Researcher: A tryptophan sits on a strand of our target, a DUF3558 domain-containing protein from Lentzea, in a site rich in glutamates. The binder is an antibody Fv, numbered sequentially along each chain.

Target: MSHTSRMYTRLGAVALLFALTACSTPAPPPVPAPAPKLRDLATVDACTLLAEPDFATPFTKAPEPLNEPLSCRWTIEAQSVWMSIENESLEQAKLRVRDGSELTVESRKAWWGVTNDRSSVPQTSLGVVVTELAADRVLVMTAERTPPRYDIGMVARTRSVAVVQRLFS

Starting binder: VH: QVQLKESGPGILQPSQTLSLTCSFSGFSSYSSFIGSSWIRQPSGKGLEWLAHIKLLDRKFYNPSLKSRLKISKDTSNNQVFLKITSVDTADTATYYCVQNGGRYWGQGTSVTVSS VL: DIVLTQSPGSLAVSLGQRATISCRASESDKDGFKKAIHWYQQKPGQPPKLLIYRASNRASGIPDRFSGSGSRTDFTLTINPVEADDVATYYCQQSAKSSRTFGAGTKLEIK

Co-folded model of the target and the binder:
Amino acid sequence: MSHTSRMYTRLGAVALLFALTACSTPAPPPVPAPAPKLRDLATVDACTLLAEPDFATPFTKAPEPLNEPLSCRWTIEAQSVWMSIENESLEQAKLRVRDGSELTVESRKAWWGVTNDRSSVPQTSLGVVVTELAADRVLVMTAERTPPRYDIGMVARTRSVAVVQRLFS
Amino acid sequence: QVQLKESGPGILQPSQTLSLTCSFSGFSSYSSFIGSSWIRQPSGKGLEWLAHIKLLDRKFYNPSLKSRLKISKDTSNNQVFLKITSVDTADTATYYCVQNGGRYWGQGTSVTVSS
Amino acid sequence: DIVLTQSPGSLAVSLGQRATISCRASESDKDGFKKAIHWYQQKPGQPPKLLIYRASNRASGIPDRFSGSGSRTDFTLTINPVEADDVATYYCQQSAKSSRTFGAGTKLEIK
């Protein structure tokens, strides 16, 4: 019984016969949903891509639209998150994420790493996720915590998921 | 309080390499440190962008000067560097270090290439 | 690379009047330069100071008599009313192409 659906591959001929008899014709096969597309980045306001529910904590200050196109910074207590969209390949960008590892973000290739900045006072940690949006376009998501926390990479990863979901609709 | 200070040789001779250092302090988080630029201004003239370095060490150069420019950073010591090779008198200017999209500027350092 | 043409090169304005400074880009970004045009004020002997970022957003501490407008390739800085403290050179800058090209500057003087 596993392949009884083979019969409706002949919908053209069967549909003509069923139109004449006017009884229960098989429903046409569902149309595949269109593949998600990257939004037109010229219309994107980066600071709308994350909101307070994405952080479960209120912003310490309003989201800051940076001078760079398609950039924003969000600040909550001792933590900052920022994004940018860069015109380069993932292969180019990942070379700059020291000691990084492979990751998948919403079925897209990504690369992530974590570092502590031991030169700062107070000490900080930095999580970076670079996600492929297109062959020549990457999302860079960066999270910073002072004092350091081991989970800063997950902060960057979780926000990358949200932003990618909102960039492909 | 964020502070930026450029340092350089003051005076050098044609054909030498100009080396500039930007030292910065007072950033309370790494997110205040999203990118650094070098910009120069000859006396009585306009501003000329030289180079920019972003997070993850992504670098950009003024195309007309690109063969002579090298930007780098040392985040452990809160420093950004610029080198300009083969200087001549046209490189005489005040050199500025600029952070965070122009929100923070150093006082500038004067460089004279004597003939 | 993008050339920014500022006009006028210099401007003399009476106190209390409106000053208008233009910046025109040699190329159009797909949706213009609205997200990438910035304005700076520079007084003699000082580094430049950010006034307006992304065409129309005032930087922190900038009074509301400074405003920016424009779209595509044509942008304007407006100072209204002009005060004595506004004697300076004004520069536009673009950052749309991962470069940071400046205009040649406009010198504002008081009549």

Modeller: Structures and outcomes here are computed, not measured, with each effect coming from a comparison of predicted interfaces. Each variant is judged against the parent sequence, the best design so far.

Researcher: Heavy Leu56 rests against target Arg96, Val97 and Val128, while heavy Arg58 salt-bridges target Glu86 and Glu88. Do heavy p.Leu56Pro and p.Arg58Leu make binding less effective?

Modeller: Yes, far less, by prediction. No reliable pose emerges. Leucine cannot form those salt bridges, and proline may distort the loop.

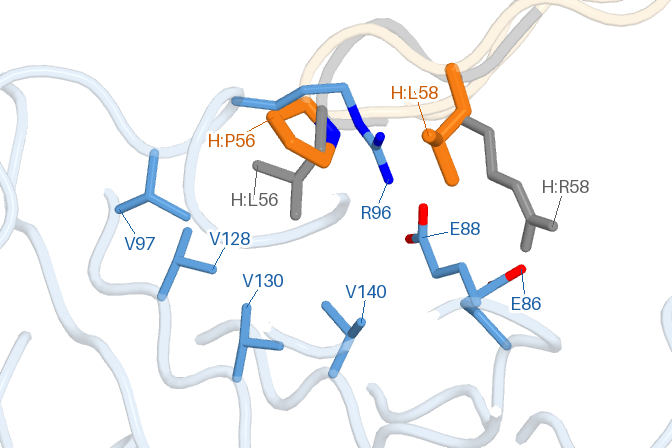
Heavy p.Leu56Pro and p.Arg58Leu, laid onto the parent's pose near target Glu86, Glu88 and Arg96, with old side chains gray, new ones orange and target residues blue. In every panel, a dashed line is a polar contact in that particular model; only those that persist from model to model count as bonds in the text.

Researcher: Heavy Tyr30 touches target Glu144, and heavy Arg103 hydrogen-bonds to target Asn67. With heavy p.Tyr30Ser and p.Arg103Lys, does the variant bind less well?

Modeller: No, about as well, the model says. The serine hydrogen-bonds to Glu144, and although the lysine only grazes Asn67, heavy Asn100 picks up that partner. Neither original side chain seems essential.

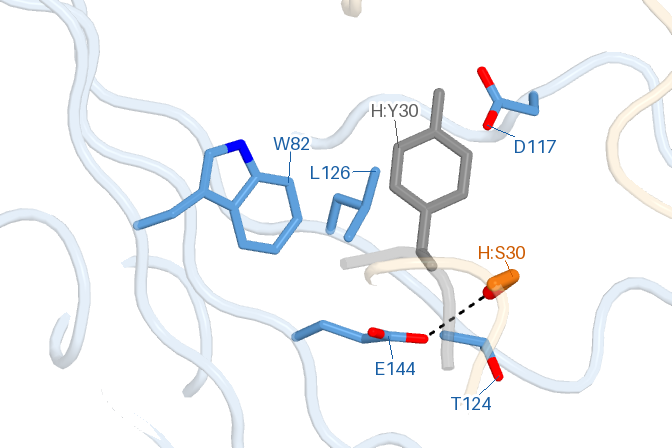
Heavy p.Tyr30Ser near target Trp82 and Glu144.

Researcher: Heavy Lys54 salt-bridges target Glu68 and Glu86, and heavy Leu56 lies on the valines. Categorise heavy p.Lys54His with p.Leu56Trp.

Modeller: Predicted to be strongly affinity-reducing, with no dependable placement. Histidine is shorter and mostly uncharged, and tryptophan may be too bulky.

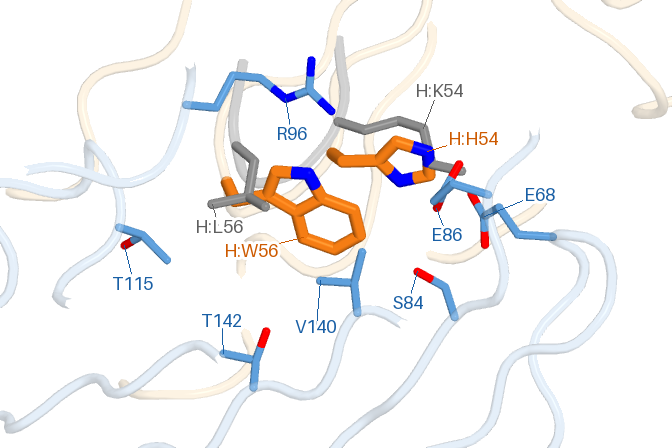
Heavy p.Lys54His and p.Leu56Trp near target Glu68, Glu86 and Arg96.

Researcher: Heavy Asp57 brushes target Arg96, next to heavy Arg58 with its two salt bridges. Do heavy p.Asp57Asn and p.Arg58Gly weaken binding?

Modeller: Yes, greatly, in the prediction, and the pose is uncertain. Losing the arginine is the likelier cause, since the aspartate contributes little contact.

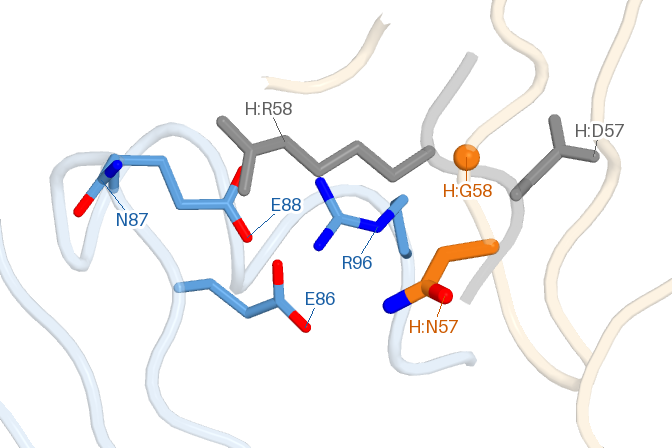
Heavy p.Asp57Asn and p.Arg58Gly near target Glu86, Glu88 and Arg96.

Researcher: Light Tyr53 leans on target Pro65, and light Arg54 on target Asn67. Does a variant with light p.Tyr53Phe and p.Arg54Ser bind less well?

Modeller: No, predicted binding is similar. Phenylalanine keeps the proline contact, suggesting that the ring is enough. The serine makes no lasting contact. The parent sequence stays.

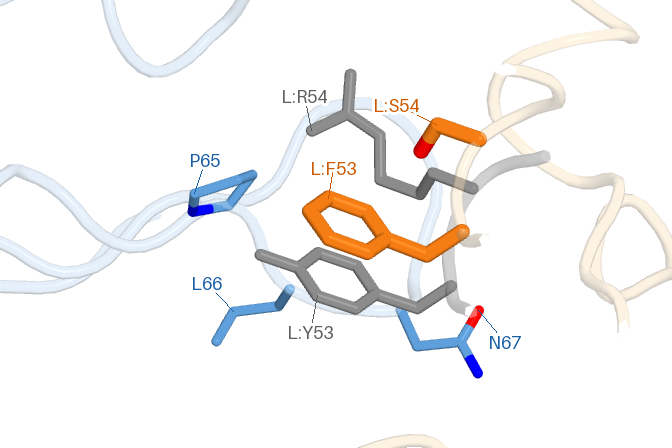
Light p.Tyr53Phe and p.Arg54Ser near target Pro65, Leu66 and Asn67.

Researcher: Heavy Lys54 bridges its two glutamates, and heavy Arg103 bonds to target Asn67. How would you categorise heavy p.Lys54Asp with p.Arg103Tyr?

Modeller: Strongly affinity-reducing, as computed, with no trustworthy pose. Aspartate probably repels target Glu68 and Glu86, though the tyrosine also removes a positive charge.

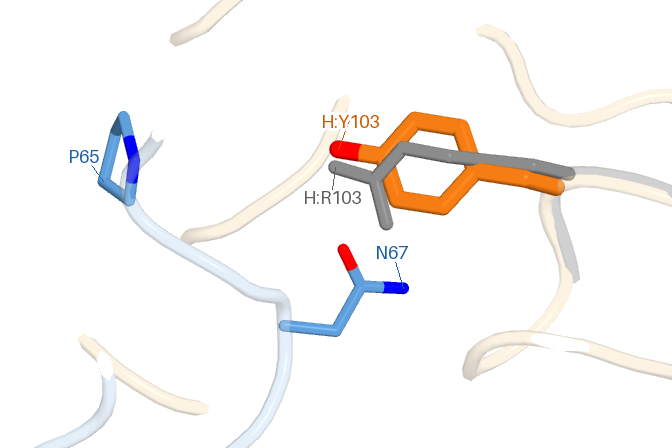
Heavy p.Arg103Tyr, laid onto the parent's pose near target Pro65 and Asn67.

Researcher: Take heavy p.Lys54Asn, at those same salt bridges, with heavy p.Gly102Lys, where glycine skims target Asn67. Is the binder less effective?

Modeller: Yes, much less, by prediction, and its placement is unresolved. Neutral asparagine cannot replace the salt bridges, and a lysine added elsewhere apparently does not compensate.

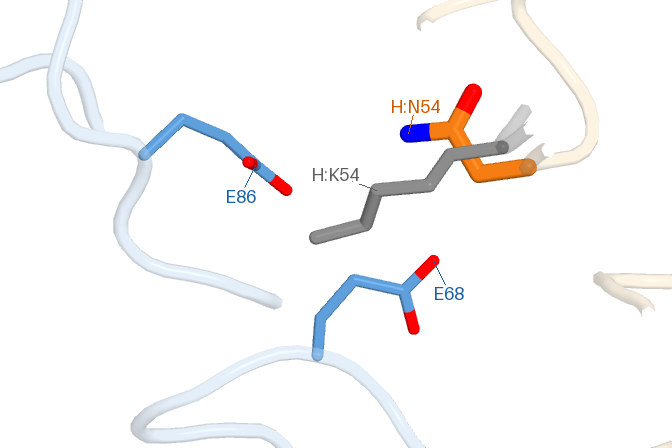
Heavy p.Lys54Asn near target Glu68 and Glu86.

Researcher: Heavy Arg58 pairs with target Glu86 and Glu88, and the heavy Gly101 backbone bonds to target Asn67. Do heavy p.Arg58Ser and p.Gly101Ser bind less well together?

Modeller: Yes, far less well in the model, which finds no convincing pose. Three different replacements now implicate Arg58, although each comes with another edit.

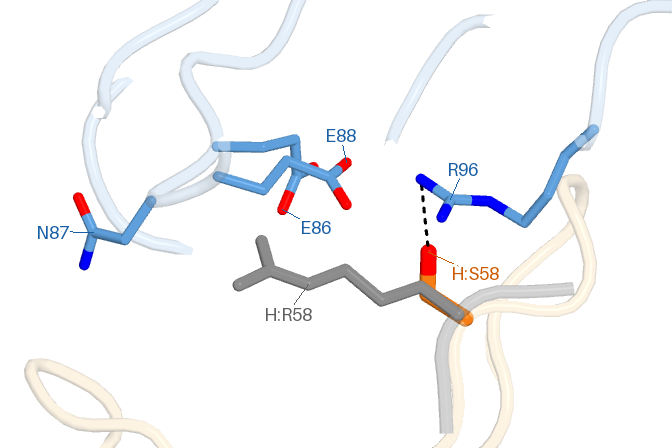
Heavy p.Arg58Ser near target Glu86, Glu88 and Arg96.

Researcher: Heavy Leu56 covers target Val97 and Val128, while light Ser95 hardly reaches target Asn67 and Pro69. Categorise heavy p.Leu56Thr with light p.Ser95Arg.

Modeller: Expected to be strongly affinity-reducing, without a settled pose. Threonine may be too short and polar for that patch, or arginine may crowd the target loop.

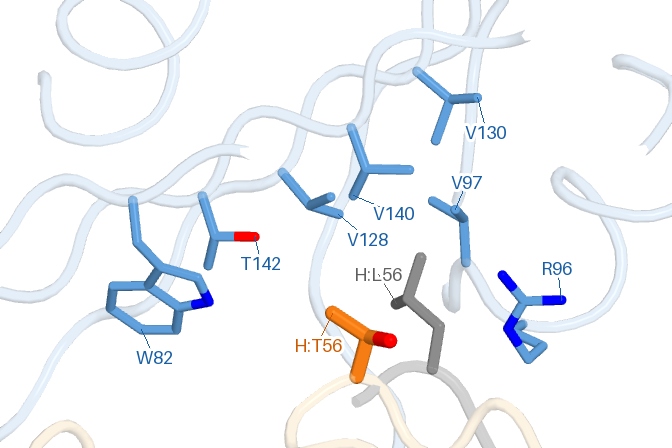
Heavy p.Leu56Thr near target Arg96, Val97 and Val128.

Researcher: Heavy His52 hydrogen-bonds to target Glu68, and light Lys35 to the backbone of target Ala42 and Val44. Do heavy p.His52Arg and light p.Lys35Phe make binding less effective?

Modeller: No, it is predicted to be about equally effective. The arginine salt-bridges Glu68, and the phenylalanine lies against target Ala42, Thr43 and Val44. These may simply trade one adequate contact for another, and neither is kept.

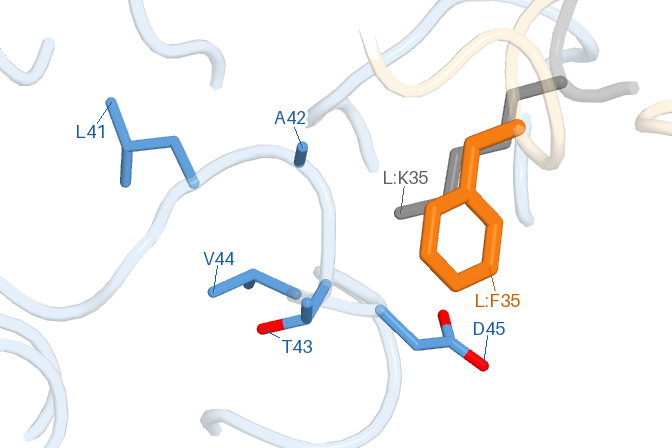
Light p.Lys35Phe near target Ala42, Thr43 and Val44.

Researcher: Heavy Tyr30 contacts target Glu144, and heavy Lys54 bridges target Glu68 and Glu86. With heavy p.Tyr30Ser and p.Lys54Arg, does the variant bind less well?

Modeller: No, it is predicted to bind better, and both edits enter the parent sequence. Arginine keeps both salt bridges and also packs against Glu68, while the serine backbone bonds to target Lys61. The serine's earlier pairing was neutral, so arginine's broader charged group is the likelier contributor, though it is not isolated.

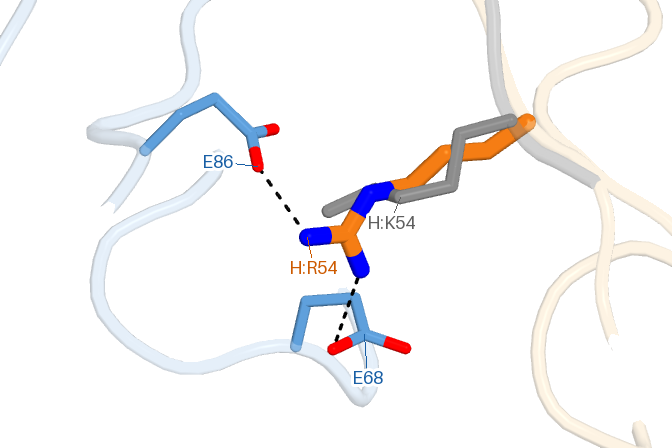
Heavy p.Lys54Arg near target Glu68 and Glu86.

Researcher: Heavy Phe33 has no persistent contact, and heavy Ile34 touches target Leu66 and Arg73. Categorise heavy p.Phe33Glu with p.Ile34Leu.

Modeller: Strongly affinity-reducing, by prediction, and the pose moves. The glutamate meets target Trp82 but sits near target Glu144, probably repelling it. The leucine keeps Arg73 and loses Leu66.

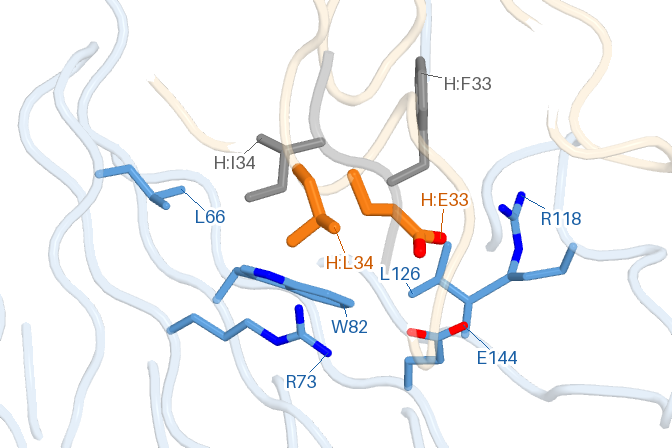
Heavy p.Phe33Glu and p.Ile34Leu near target Leu66, Arg73, Trp82 and Glu144.

Researcher: Heavy Leu56 now touches target Val128 and Val140, and heavy Gly101 still bonds to target Asn67. Do heavy p.Leu56Phe and p.Gly101Val weaken binding?

Modeller: Yes, predicted binding is weaker. Phenylalanine touches more residues, including target Ala93, Val97 and Val130, but the valine loses the Asn67 bond, and the light chain loses contacts with target Pro65 and Leu66. Either added bulk could be disturbing the fit.

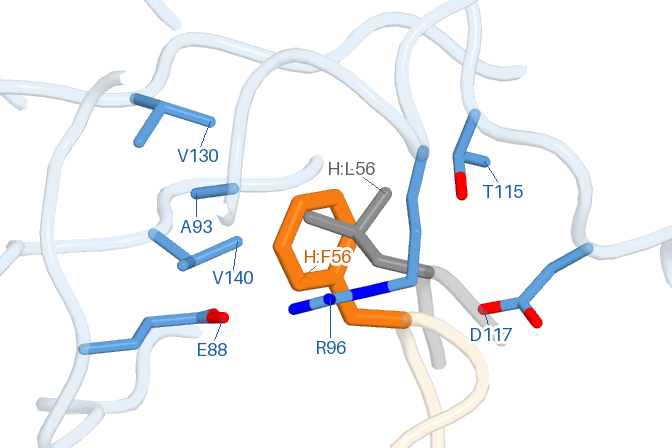
Heavy p.Leu56Phe near target Arg96, Val130 and Val140.

Researcher: Heavy Arg103 now bonds to the target Pro65 backbone, and light Phe33 has no stable contact. Does a variant with heavy p.Arg103Lys and light p.Phe33Ile bind less well?

Modeller: No, better, according to the model, and both edits carry forward. The lysine salt-bridges target Glu64, light Arg54 bonds to the Pro65 backbone, and the isoleucine remains out of contact. The salt bridge plausibly helps, but this lysine's earlier pairing was neutral, so context or the isoleucine may matter.

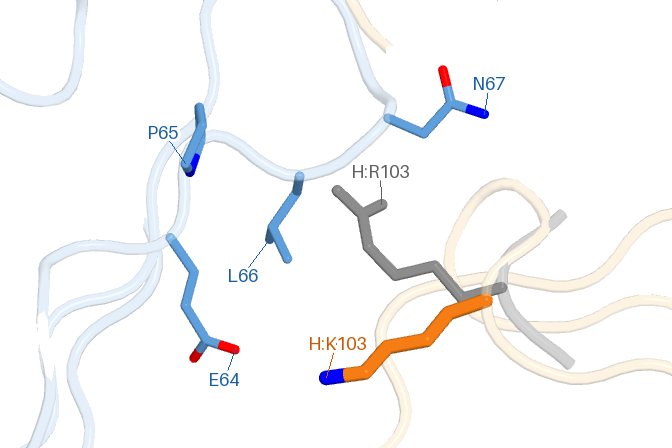
Heavy p.Arg103Lys near target Glu64 and Pro65.

Researcher: Heavy Ser29 hydrogen-bonds to target Ser80, and heavy Ser32 to target Arg73 and Glu144. Categorise heavy p.Ser29Leu with p.Ser32Ala.

Modeller: Affinity-reducing, as modelled. Both replacements merely graze Glu144, and those hydrogen bonds disappear, as does heavy Ser30's bond to target Lys61. Small polar residues seem to suit this stretch.

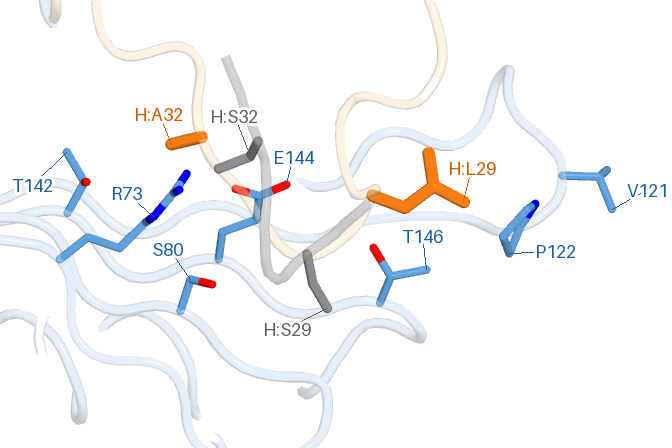
Heavy p.Ser29Leu and p.Ser32Ala near target Arg73, Ser80 and Glu144.

Researcher: The heavy Phe33 backbone now bonds to target Ser120, and heavy Gly35 makes no regular contact. Do heavy p.Phe33Pro and p.Gly35Val make the binder less effective?

Modeller: No, more effective, by prediction, and both are kept. Proline gives up that bond, but valine packs against target Glu68, and heavy Ser29, Ser30 and Asn100 gain contacts with target Ala78, Thr75 and Leu66 respectively. Both edits may stiffen the loop; their shares cannot be separated.

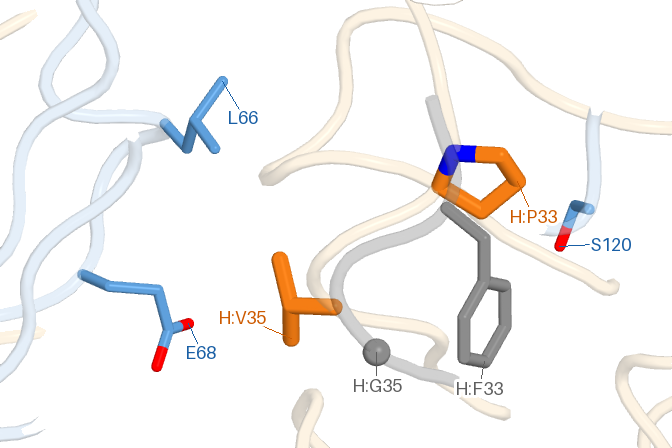
Heavy p.Phe33Pro and p.Gly35Val near target Leu66, Glu68 and Ser120.

Researcher: Which design comes out best overall?

Modeller: That one, combining heavy p.Tyr30Ser, p.Phe33Pro, p.Gly35Val, p.Lys54Arg and p.Arg103Lys with light p.Phe33Ile. It is predicted to bind far better than the start, with a confidently modelled interface.

Final binder: VH: QVQLKESGPGILQPSQTLSLTCSFSGFSSSSSPIVSSWIRQPSGKGLEWLAHIRLLDRKFYNPSLKSRLKISKDTSNNQVFLKITSVDTADTATYYCVQNGGKYWGQGTSVTVSS VL: DIVLTQSPGSLAVSLGQRATISCRASESDKDGIKKAIHWYQQKPGQPPKLLIYRASNRASGIPDRFSGSGSRTDFTLTINPVEADDVATYYCQQSAKSSRTFGAGTKLEIK

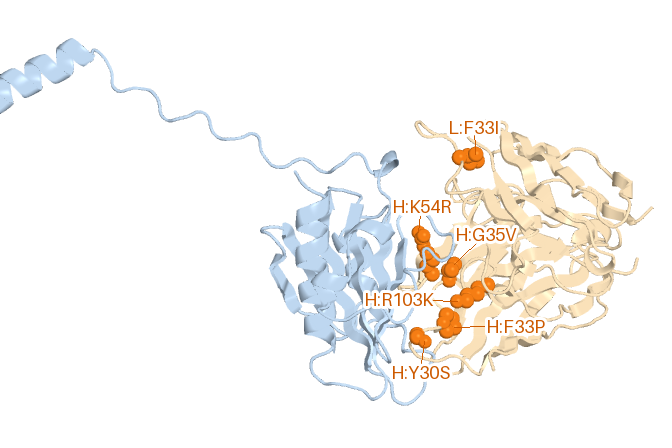
The whole final complex, with the target pale blue, the binder pale orange and side chains that differ from the start as orange spheres.

Researcher: What does this target want from a binder?

Modeller: The predictions favor long, positive side chains at heavy 54 and 58, ideally arginines, facing target Glu68, Glu86 and Glu88. Between them, heavy Leu55 meets target Trp82, and heavy Leu56 suits target Val128 and Val140. They also favor serines at heavy 29 and 32 for hydrogen bonds around target Ser80, Arg73 and Glu144, with proline, isoleucine and valine at heavy 33 to 35. Heavy Gly101 bonds to target Asn67, and heavy Lys103 reaches target Glu64. The light-chain positions tried at 35, 53 and 54 look more tolerant.

They argue against losing the charge at heavy 54 or 58, replacing heavy Leu56 or Gly101, and placing an acid near the target's glutamates. Because the edits come in pairs, each single-position preference remains an inference.